# Editing a nanobody against a YopX family protein

The target is a YopX family protein from *Megamonas funiformis*, possibly a single domain of it.

Target sequence: MDKILFRAKEKKNNTWVYGSYIQKGDTHLILPKGQYRSKKIHLYTLGQYVTTDPYGHDVYEGDILNVDDEYLALVDFDNERRGFVLNSTTLNEPFEDSITEFYVGGNKYDNPELVEEIEKRE

Starting nanobody (VHH), numbered sequentially along the chain: EVQLVESGGGVVQPGGSLRLSCVASRIISDLLFMAWYRQTPGNQRDWLATIIGKGFTVYADSVKGRFTVSRDNAKNTVYLQMNSLRPEDTALYYCRDTLYDYWGQGTLVTVSS

The predicted pose of the binder on its target:
């Protein structure tokens, strides 16, 4: 099963679409799996599939995880590490090296209040 | 699909308490991400609290220490215990399943003498 997937919010109705990312000049699109027509998207919401949580929910760049029932963290990309990391106020750790228990609880676009709580943990 | 029904709203004096309930139409799993919001006329919904997983909770500063969220999986229910209520807590209160983005219809809380 191919796990090279993206998501973004569709411009037409601001709902999440999942599939292949396509760029045609300045136009950004997702072609949903098994569909014929691509959808125009809000580029700032574009995120790549990272992994699947232990309960079968796909984790994407920009997702917010509950980690070990101890803290919330943002799934982010770190250019220096060239990989996905969990980003919290005090931690910046490689995603696959740092945890064994986690759950998707939201994302930074739909749940900005949770991002604010992550940032307040100082 | 999940349907969410809030109840427990009413009229209460300042300083009083209320417990709101949110009943889900399906069994709430350990992965339940439920949140409470409130809304006054002409304003956006304000986030109050979120309960995640086995009972991990996060609260907005405006209600921390006064409001407590909890769950009862046997009853498919999430609760919001509201203490030390103030007139500014008057609002329509909603529960939300944040993973699937389902909302209830709301229950009205009025804090007034």
């Amino acid at each position: 099963m191919d796990k090279i997937l993206f998501r973004a919010k569709e411009k037409k109705n601001n709902t999440w679409v999942y599939g292949s990312y396509i760029q045609k000049g300045d136009t950004h699109l997702i072609l949903p799996k098994g569909q014929y027509r691509s959808k125009k998207i809000h580029l700032y919401t574009l995120g790549q599939y990272v992994t699947t949580d232990p309960y079968g929910h796909d984790v994407y760049e920009g997702d917010i995880l509950n980690v070990d029932d101890e803290y919330l963290a943002l799934v982010d990309f770190d250019n220096e590490r060239r990989g996905f990391v969990l980003n919290s106020t005090t931690l910046n750790e490689p995603f696959e090296d740092s945890i064994t228990e986690f759950y998707v609880g939201g994302n930074k676009y739909d749940n900005p209040e949770l991002v604010e709580e992550i940032e307040k943990r100082e | 699909e999940v349907q969410l029904v809030e109840s427990g709203g009413g009229v209460v004096q300042p300083g009083g308490s209320l417990r709101l309930s949110c009943v889900a139409s399906r069994i709430i799993s350990d992965l339940l991400f439920m949140a409470w919001y409130r809304q006054t006329p002409g304003n956006q919904r304000d986030w109050l609290a979120t309960i995640i997983g086995k009972g991990f909770t996060v609260y907005a500063d405006s209600v921390k220490g006064r409001f407590t969220v909890s769950r009862d999986n046997a009853k498919n229910t999430v609760y919001l215990q509201m203490n030390s209520l103030r007139p500014e807590d008057t609002a329509l209160y909603y529960c939300r399943d944040t993973l699937y983005d389902y909302w209830g219809q709301g229950t009205l809380v009025t804090v007034s003498s």

Every structure and outcome here is a model's prediction, and none comes from experiment.

## Round 1: K54E

Predicted binding under K54E is preserved. The binder's Lys54, in CDR2, only grazes target Asp69 and Tyr103, and glutamate makes no lasting contact. Since reversing the charge matters so little, this side chain probably contributes little. The starting design remains the baseline.

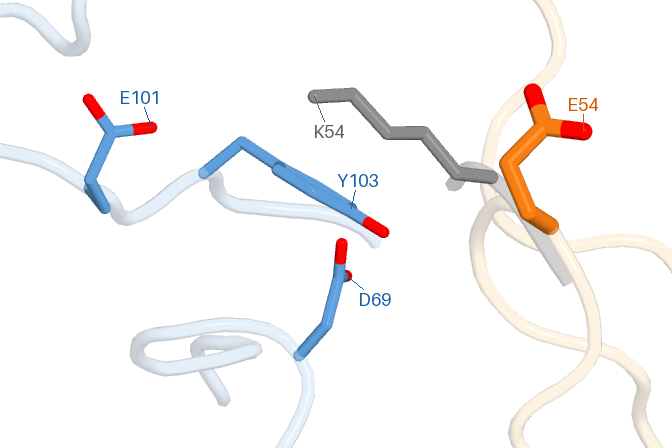
K54E near target Asp69, Glu101 and Tyr103, with the old side chain gray, the new one orange and target residues blue. Here and below, any dashes link polar atoms that lie close in one sampled model; the text goes by what most predictions agree on, which may be fewer bonds.

## Round 2: L99W

In this model, L99W appears to leave the binder worse at binding the target. Leu99, in CDR3, rests against target His57, whereas the tryptophan variant cannot be placed reliably. The fused rings may be too bulky for the site. Leucine stays.

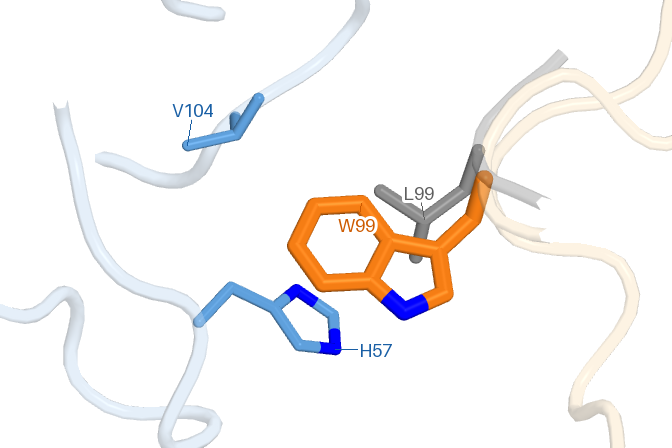
L99W beside target His57 and Val104.

## Round 3: L32M

The L32M variant is predicted to perform better than the baseline. Leu32, in CDR1, has no stable contact with the target, and methionine merely brushes target Tyr103. Elsewhere, binder Arg96 gains a hydrogen bond to the backbone of target Asp110. The benefit may be indirect, with flexible methionine letting neighbouring residues settle. L32M joins the baseline.

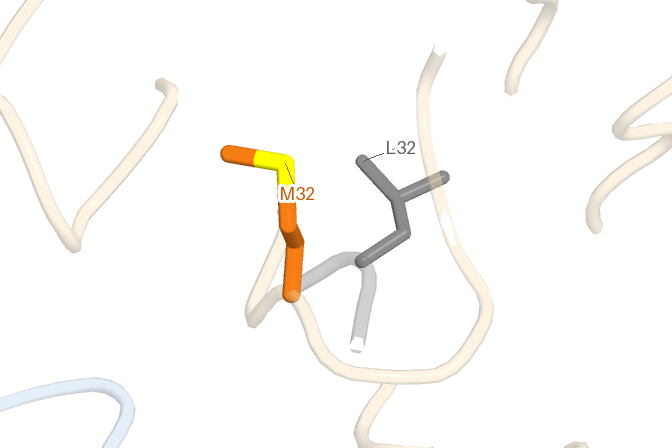
L32M, with no target residue near enough to be drawn.

## Round 4: I52P

Under I52P, computed affinity goes up. Proline keeps the packing that this CDR2 isoleucine has against target Asn66 and Leu72, and adds a backbone hydrogen bond to Tyr103. The backbones of binder Lys54 and Gly55 now bond to target Asp69, and framework Trp47 reaches target Leu114. Proline restricts backbone motion, so it plausibly holds the loop in a shape that suits this surface. I52P is carried forward.

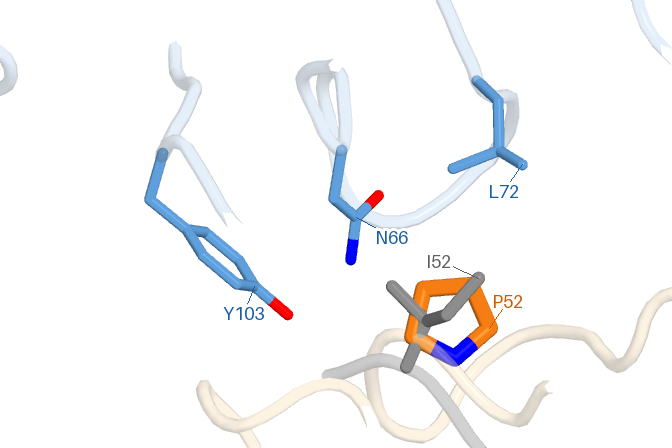
I52P against target Asn66, Leu72 and Tyr103.

## Round 5: F33Y

With F33Y in the binder, predicted affinity falls sharply. Phe33, in CDR1, nestles among target Asn66, Leu72, Tyr103, Gly105 and Leu114, but with tyrosine the model finds no dependable binding arrangement. The added hydroxyl probably lacks room or a hydrogen-bond partner in so snug a site. Phe33 is kept.

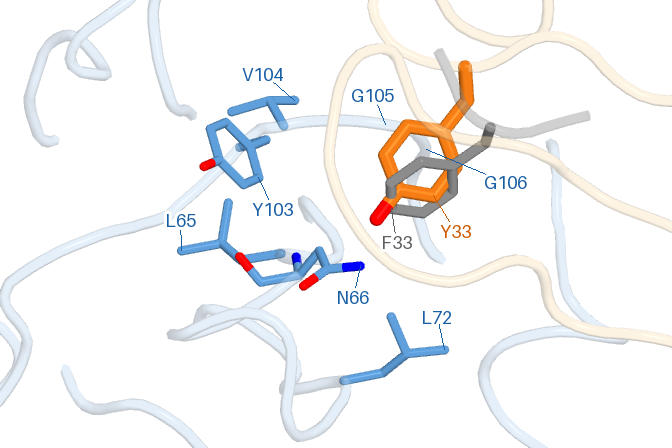
F33Y among target Leu65, Asn66, Leu72 and Tyr103 through Gly106.

## Round 6: T50Q

T50Q is a large downgrade to modelled binding. Thr50, in CDR2, lies against Leu114 on a target helix, and the glutamine variant has no trustworthy placement. A compact threonine can offer its methyl group to leucine, while a longer, polar amide likely crowds the spot. The baseline is unchanged.

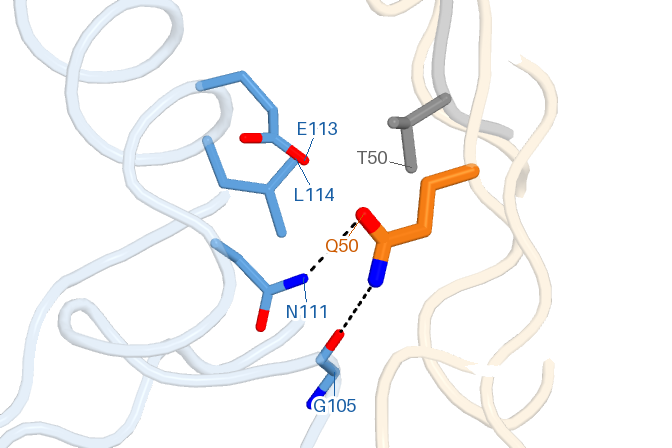
T50Q near target Gly105, Asn111, Glu113 and Leu114.

## Round 7: P52N + G55S + T98D

Predicted binding under P52N + G55S + T98D is severely impaired. In the baseline, Pro52 sits against target Asn66 and Leu72, Gly55 bonds through its backbone to Asp69, and CDR3's Thr98 bonds to the backbone of Gly105. The variant's position on the target is uncertain. A loosened CDR2 or an ill-placed negative charge could be responsible, but the edits cannot be judged separately. All are dropped.

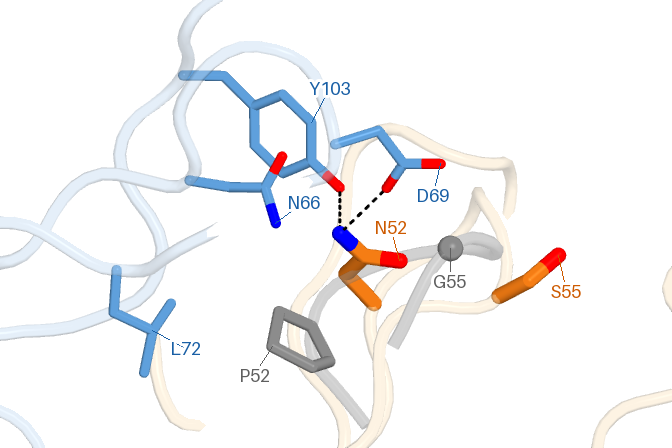
P52N and G55S near target Asn66, Asp69, Leu72 and Tyr103.

## Round 8: G53L + V58N + Y59R

In this model, G53L + V58N + Y59R appears to make a much poorer binder, and one that shifts on the target. All three edits lie in CDR2. Where Gly53 barely meets the surface, leucine presses on target Tyr55 and Tyr103. Asn58 keeps valine's contact with target Glu117 but loses Leu72, and Arg59 gives up tyrosine's faint touch on Glu117.

Binder Lys54 gains contacts, but Leu31 loses both target tyrosines and Asp30 loses its backbone bond to Tyr103. Leu53 may be displacing CDR1, though the other edits could share the blame. None is kept.

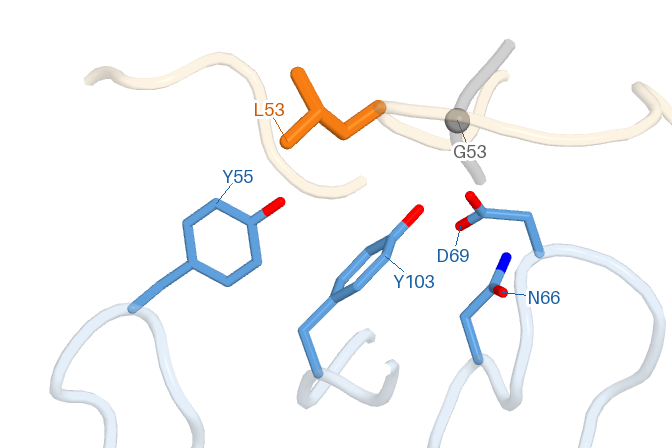
G53L near target Tyr55, Asn66, Asp69 and Tyr103.

## Round 9: T98S

The T98S variant is predicted to perform on par with the baseline. Binder Thr98 hydrogen-bonds to the backbone of target Gly105, while serine only skims Gly105 and Asn111. That bond therefore seems dispensable. Threonine remains in the baseline.

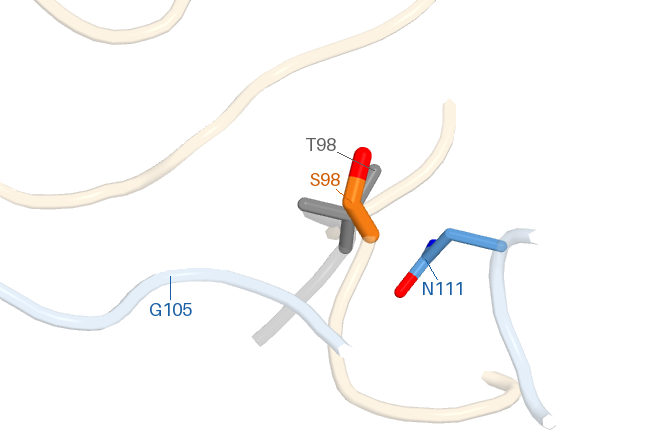
T98S beside target Gly105 and Asn111.

## Round 10: Y59H + T98L + L99Y

Under Y59H + T98L + L99Y, expected affinity goes up. Binder His59 grazes target Glu117 just as tyrosine does. Leu98 trades threonine's hydrogen bond for packing against target Asn111. Tyr99 retains leucine's backbone-to-backbone bond and packing with target Gly105, and extends over His57 and Val104.

Binder Phe33 exchanges target Leu114 for Leu65, and Arg96 loses its bond to Asp110. Broader packing by CDR3 is a plausible source of the gain, though this round cannot credit any single edit. All three enter the baseline.

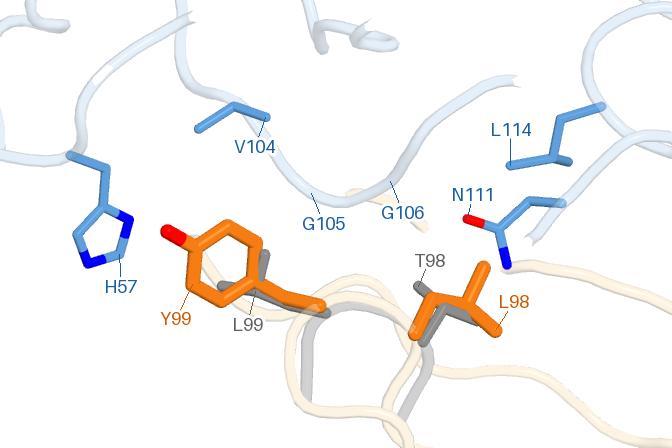
L99Y and T98L near target His57, Val104, Gly105, Gly106, Asn111 and Leu114.

## Round 11: L98N

When L98N goes into the binder, modelled affinity falls. Asparagine lies against target Asn111 as leucine does. Binder Phe33 swaps Leu65 back for Leu114, and Arg96 recovers its bond to the Asp110 backbone, which is evidently not enough to compensate. The side chains are similar in size, so leucine's nonpolar surface may be what suits this spot. Leu98 stays.

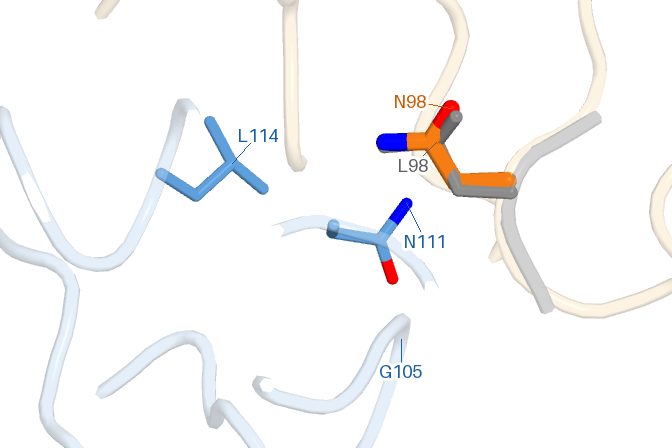
L98N near target Gly105, Asn111 and Leu114.

## Round 12: G53I

G53I amounts to a major downgrade in predicted binding. Binder Gly53 lightly touches target Asn66, Asp69 and Tyr103, whereas isoleucine leans on Tyr103. Binder Met32 takes over target Tyr55 and Tyr103 from Leu31, Asp30 bonds to target His57, and Phe33 loses Leu65. As in round 8, a large side chain at 53 accompanies the loss of Leu31's contacts, suggesting that glycine leaves room CDR1 needs. The edit is discarded.

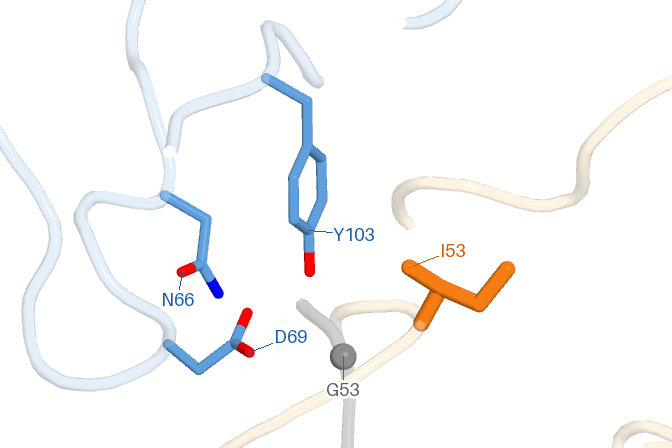
G53I near target Asn66, Asp69 and Tyr103.

## Round 13: F33Y

Computed binding under F33Y, now applied to the updated baseline, is badly impaired. Binder Phe33 here contacts target Leu65, Asn66, Leu72, Tyr103 and Gly105, and tyrosine again yields no convincing complex. The round 10 edits apparently do nothing to accommodate the hydroxyl. Phenylalanine is retained.

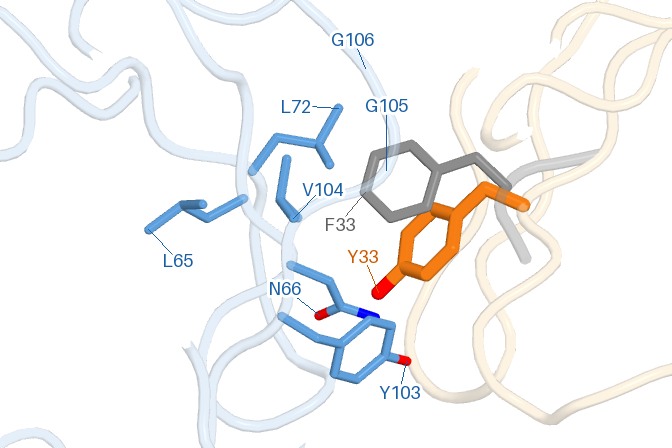
F33Y laid onto the earlier design's pose, among target Leu65, Asn66, Leu72 and Tyr103 through Gly106.

## Round 14: F33L + V58S + Y100G

In this model, F33L + V58S + Y100G appears to leave the binder far worse off. No reliable placement emerges. Val58 and CDR3's Tyr100 make only glancing contacts, with target Leu72 and His57 respectively, while Phe33 is deeply engaged. Leucine underfilling the Phe33 site is the likeliest explanation, although the other edits cannot be cleared. The baseline stands.

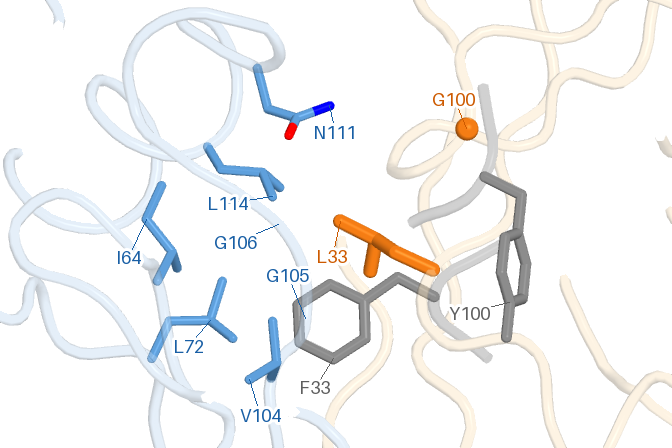
F33L and Y100G, shown with target Ile64, Leu72, Val104, Gly105, Gly106, Asn111 and Leu114.

## Round 15: P52Y + Y99F + Y100F

The P52Y + Y99F + Y100F variant is predicted to perform far below the baseline. The model cannot dock it with confidence. Binder Tyr99, lying over target His57, Val104 and Gly105, loses only a hydroxyl, as does the peripheral Tyr100. Replacing Pro52 is more drastic, removing a backbone restraint and putting a large ring by target Asn66 and Leu72. That edit is the natural suspect, but it is not isolated. None carries forward.

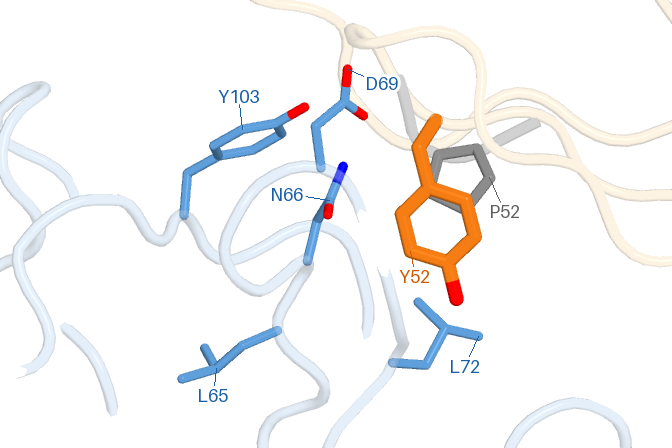
P52Y laid onto the earlier design's pose, near target Leu65, Asn66, Asp69, Leu72 and Tyr103.

## Round 16: F56L

Under F56L, predicted affinity drops steeply. Phe56, in CDR2, spreads across target Asn66 and Asp69 through Leu72, while leucine just reaches Asp69 and Glu70. Binder Pro52 loses Asn66 and Leu72, and Phe33 loses Leu65, despite new target contacts from Gly53 and Lys54. A broad, flat ring seems to anchor the loop in a way that hydrophobicity alone cannot. Phe56 stays.

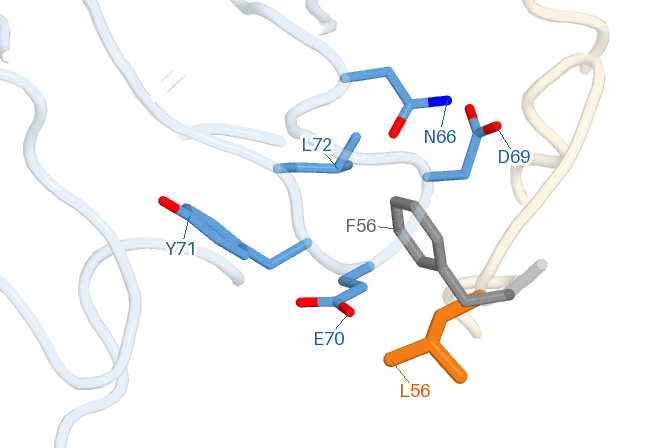
F56L over target Asn66, Asp69, Glu70, Tyr71 and Leu72.

## Round 17: L31S + F56G + Y99Q

With L31S + F56G + Y99Q in the binder, expected affinity falls a long way. No credible bound arrangement is found. The edits remove Leu31 from target Tyr55 and Tyr103, Phe56 from the patch around Tyr71, and Tyr99 from His57 and Val104. Each CDR thus gives up packing surface, and the individual costs are unknown. The set is rejected.

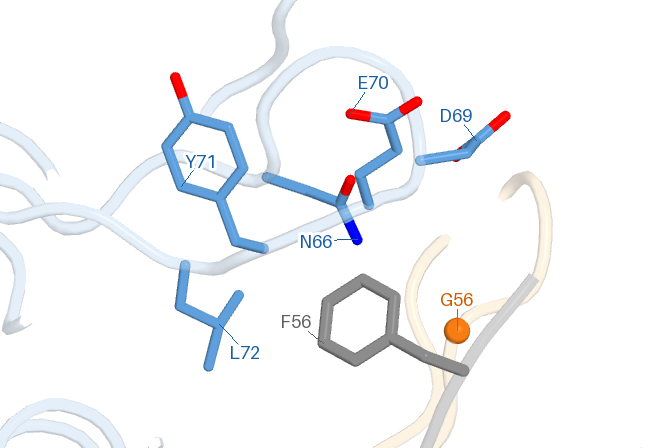
F56G beside target Asn66, Asp69, Glu70, Tyr71 and Leu72.

## Round 18: F56S

F56S is a steep downgrade to computed binding. Of the patch that phenylalanine covers, serine keeps only a slight touch on target Glu70. Binder Gly53 and Lys54 gain the same contacts as in round 16, while Pro52 loses target Leu72, Phe33 loses Leu65 and Trp47 loses Leu114. The ring appears to support packing well beyond its own site, and it is kept.

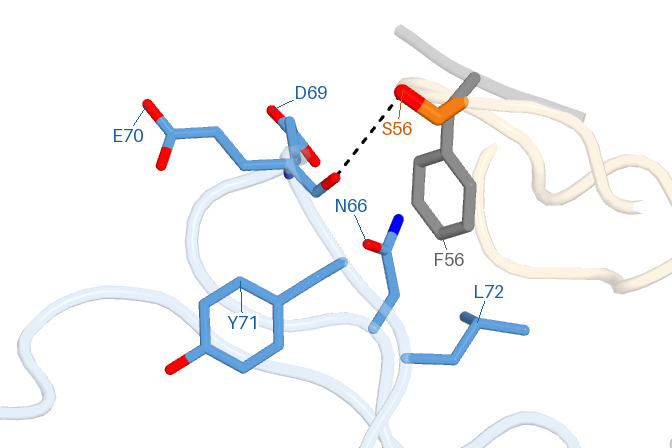
F56S over target Asn66, Asp69, Glu70, Tyr71 and Leu72.

## Round 19: L98F

Predicted binding under L98F is impaired. Phenylalanine keeps leucine's contact with target Asn111 and adds Leu114. Binder Arg96 bonds to the Asp110 backbone and forms a salt bridge with Glu113, but Tyr99 loses target His57 and Phe33 trades Leu65 for Leu114. The larger ring may nudge its neighbours out of place, though the contacts do not clearly explain the net loss. Leu98 is retained.

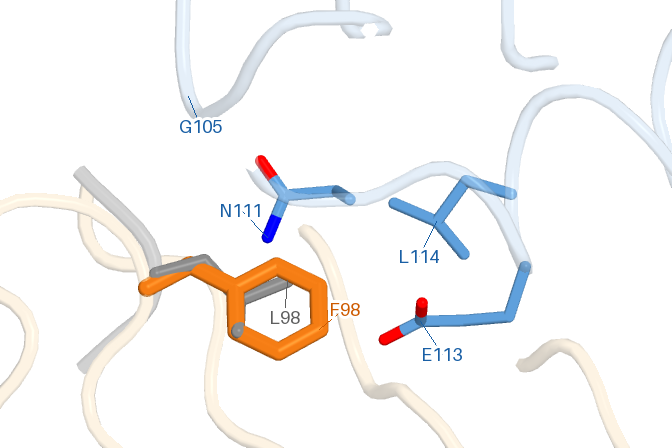
L98F near target Gly105, Asn111, Glu113 and Leu114.

## What this target wants from a binder

The best design is the baseline set in round 10, carrying L32M + I52P + Y59H + T98L + L99Y. It is predicted to bind far better than the starting design, with moderate confidence in the modelled interface.

Final sequence: EVQLVESGGGVVQPGGSLRLSCVASRIISDLMFMAWYRQTPGNQRDWLATIPGKGFTVHADSVKGRFTVSRDNAKNTVYLQMNSLRPEDTALYYCRDLYYDYWGQGTLVTVSS

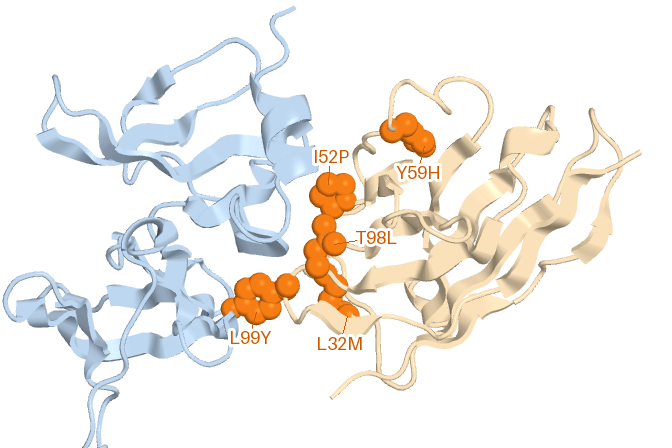
The whole final complex, with the target pale blue, the binder pale orange and side chains that differ from the start as orange spheres.

The predictions favor phenylalanine at two binder positions: 33, in the site formed by target Leu65, Asn66, Leu72, Tyr103 and Gly105, and 56, across Asn66 and Asp69 through Leu72. In CDR2 they also favor compact Thr50 against target Leu114, rigid Pro52, and glycine at 53. Position 54 contacts target Asp69 through its backbone, and its charge seems unimportant in the starting design.

In CDR1, the preferred arrangement has Leu31 on target Tyr55 and Tyr103, with methionine at 32. In CDR3, it has a medium-sized nonpolar leucine at 98 against target Asn111 and a tyrosine at 99 over His57, Val104 and Gly105, although Tyr99 is never tested alone. The framework adds contacts that no round edits: Tyr37 bonds to target Glu113, Trp47 lies along the same helix, and Asp61 pairs with Lys120.

The predictions argue against a hydroxyl on the ring at 33, glutamine at 50, bulk at 53, leucine or serine at 56, asparagine or phenylalanine at 98, and tryptophan at 99. They give little reason to pursue a new hydrogen bond or salt bridge if it disturbs the packing around Leu31, Phe33, Phe56 or Tyr99.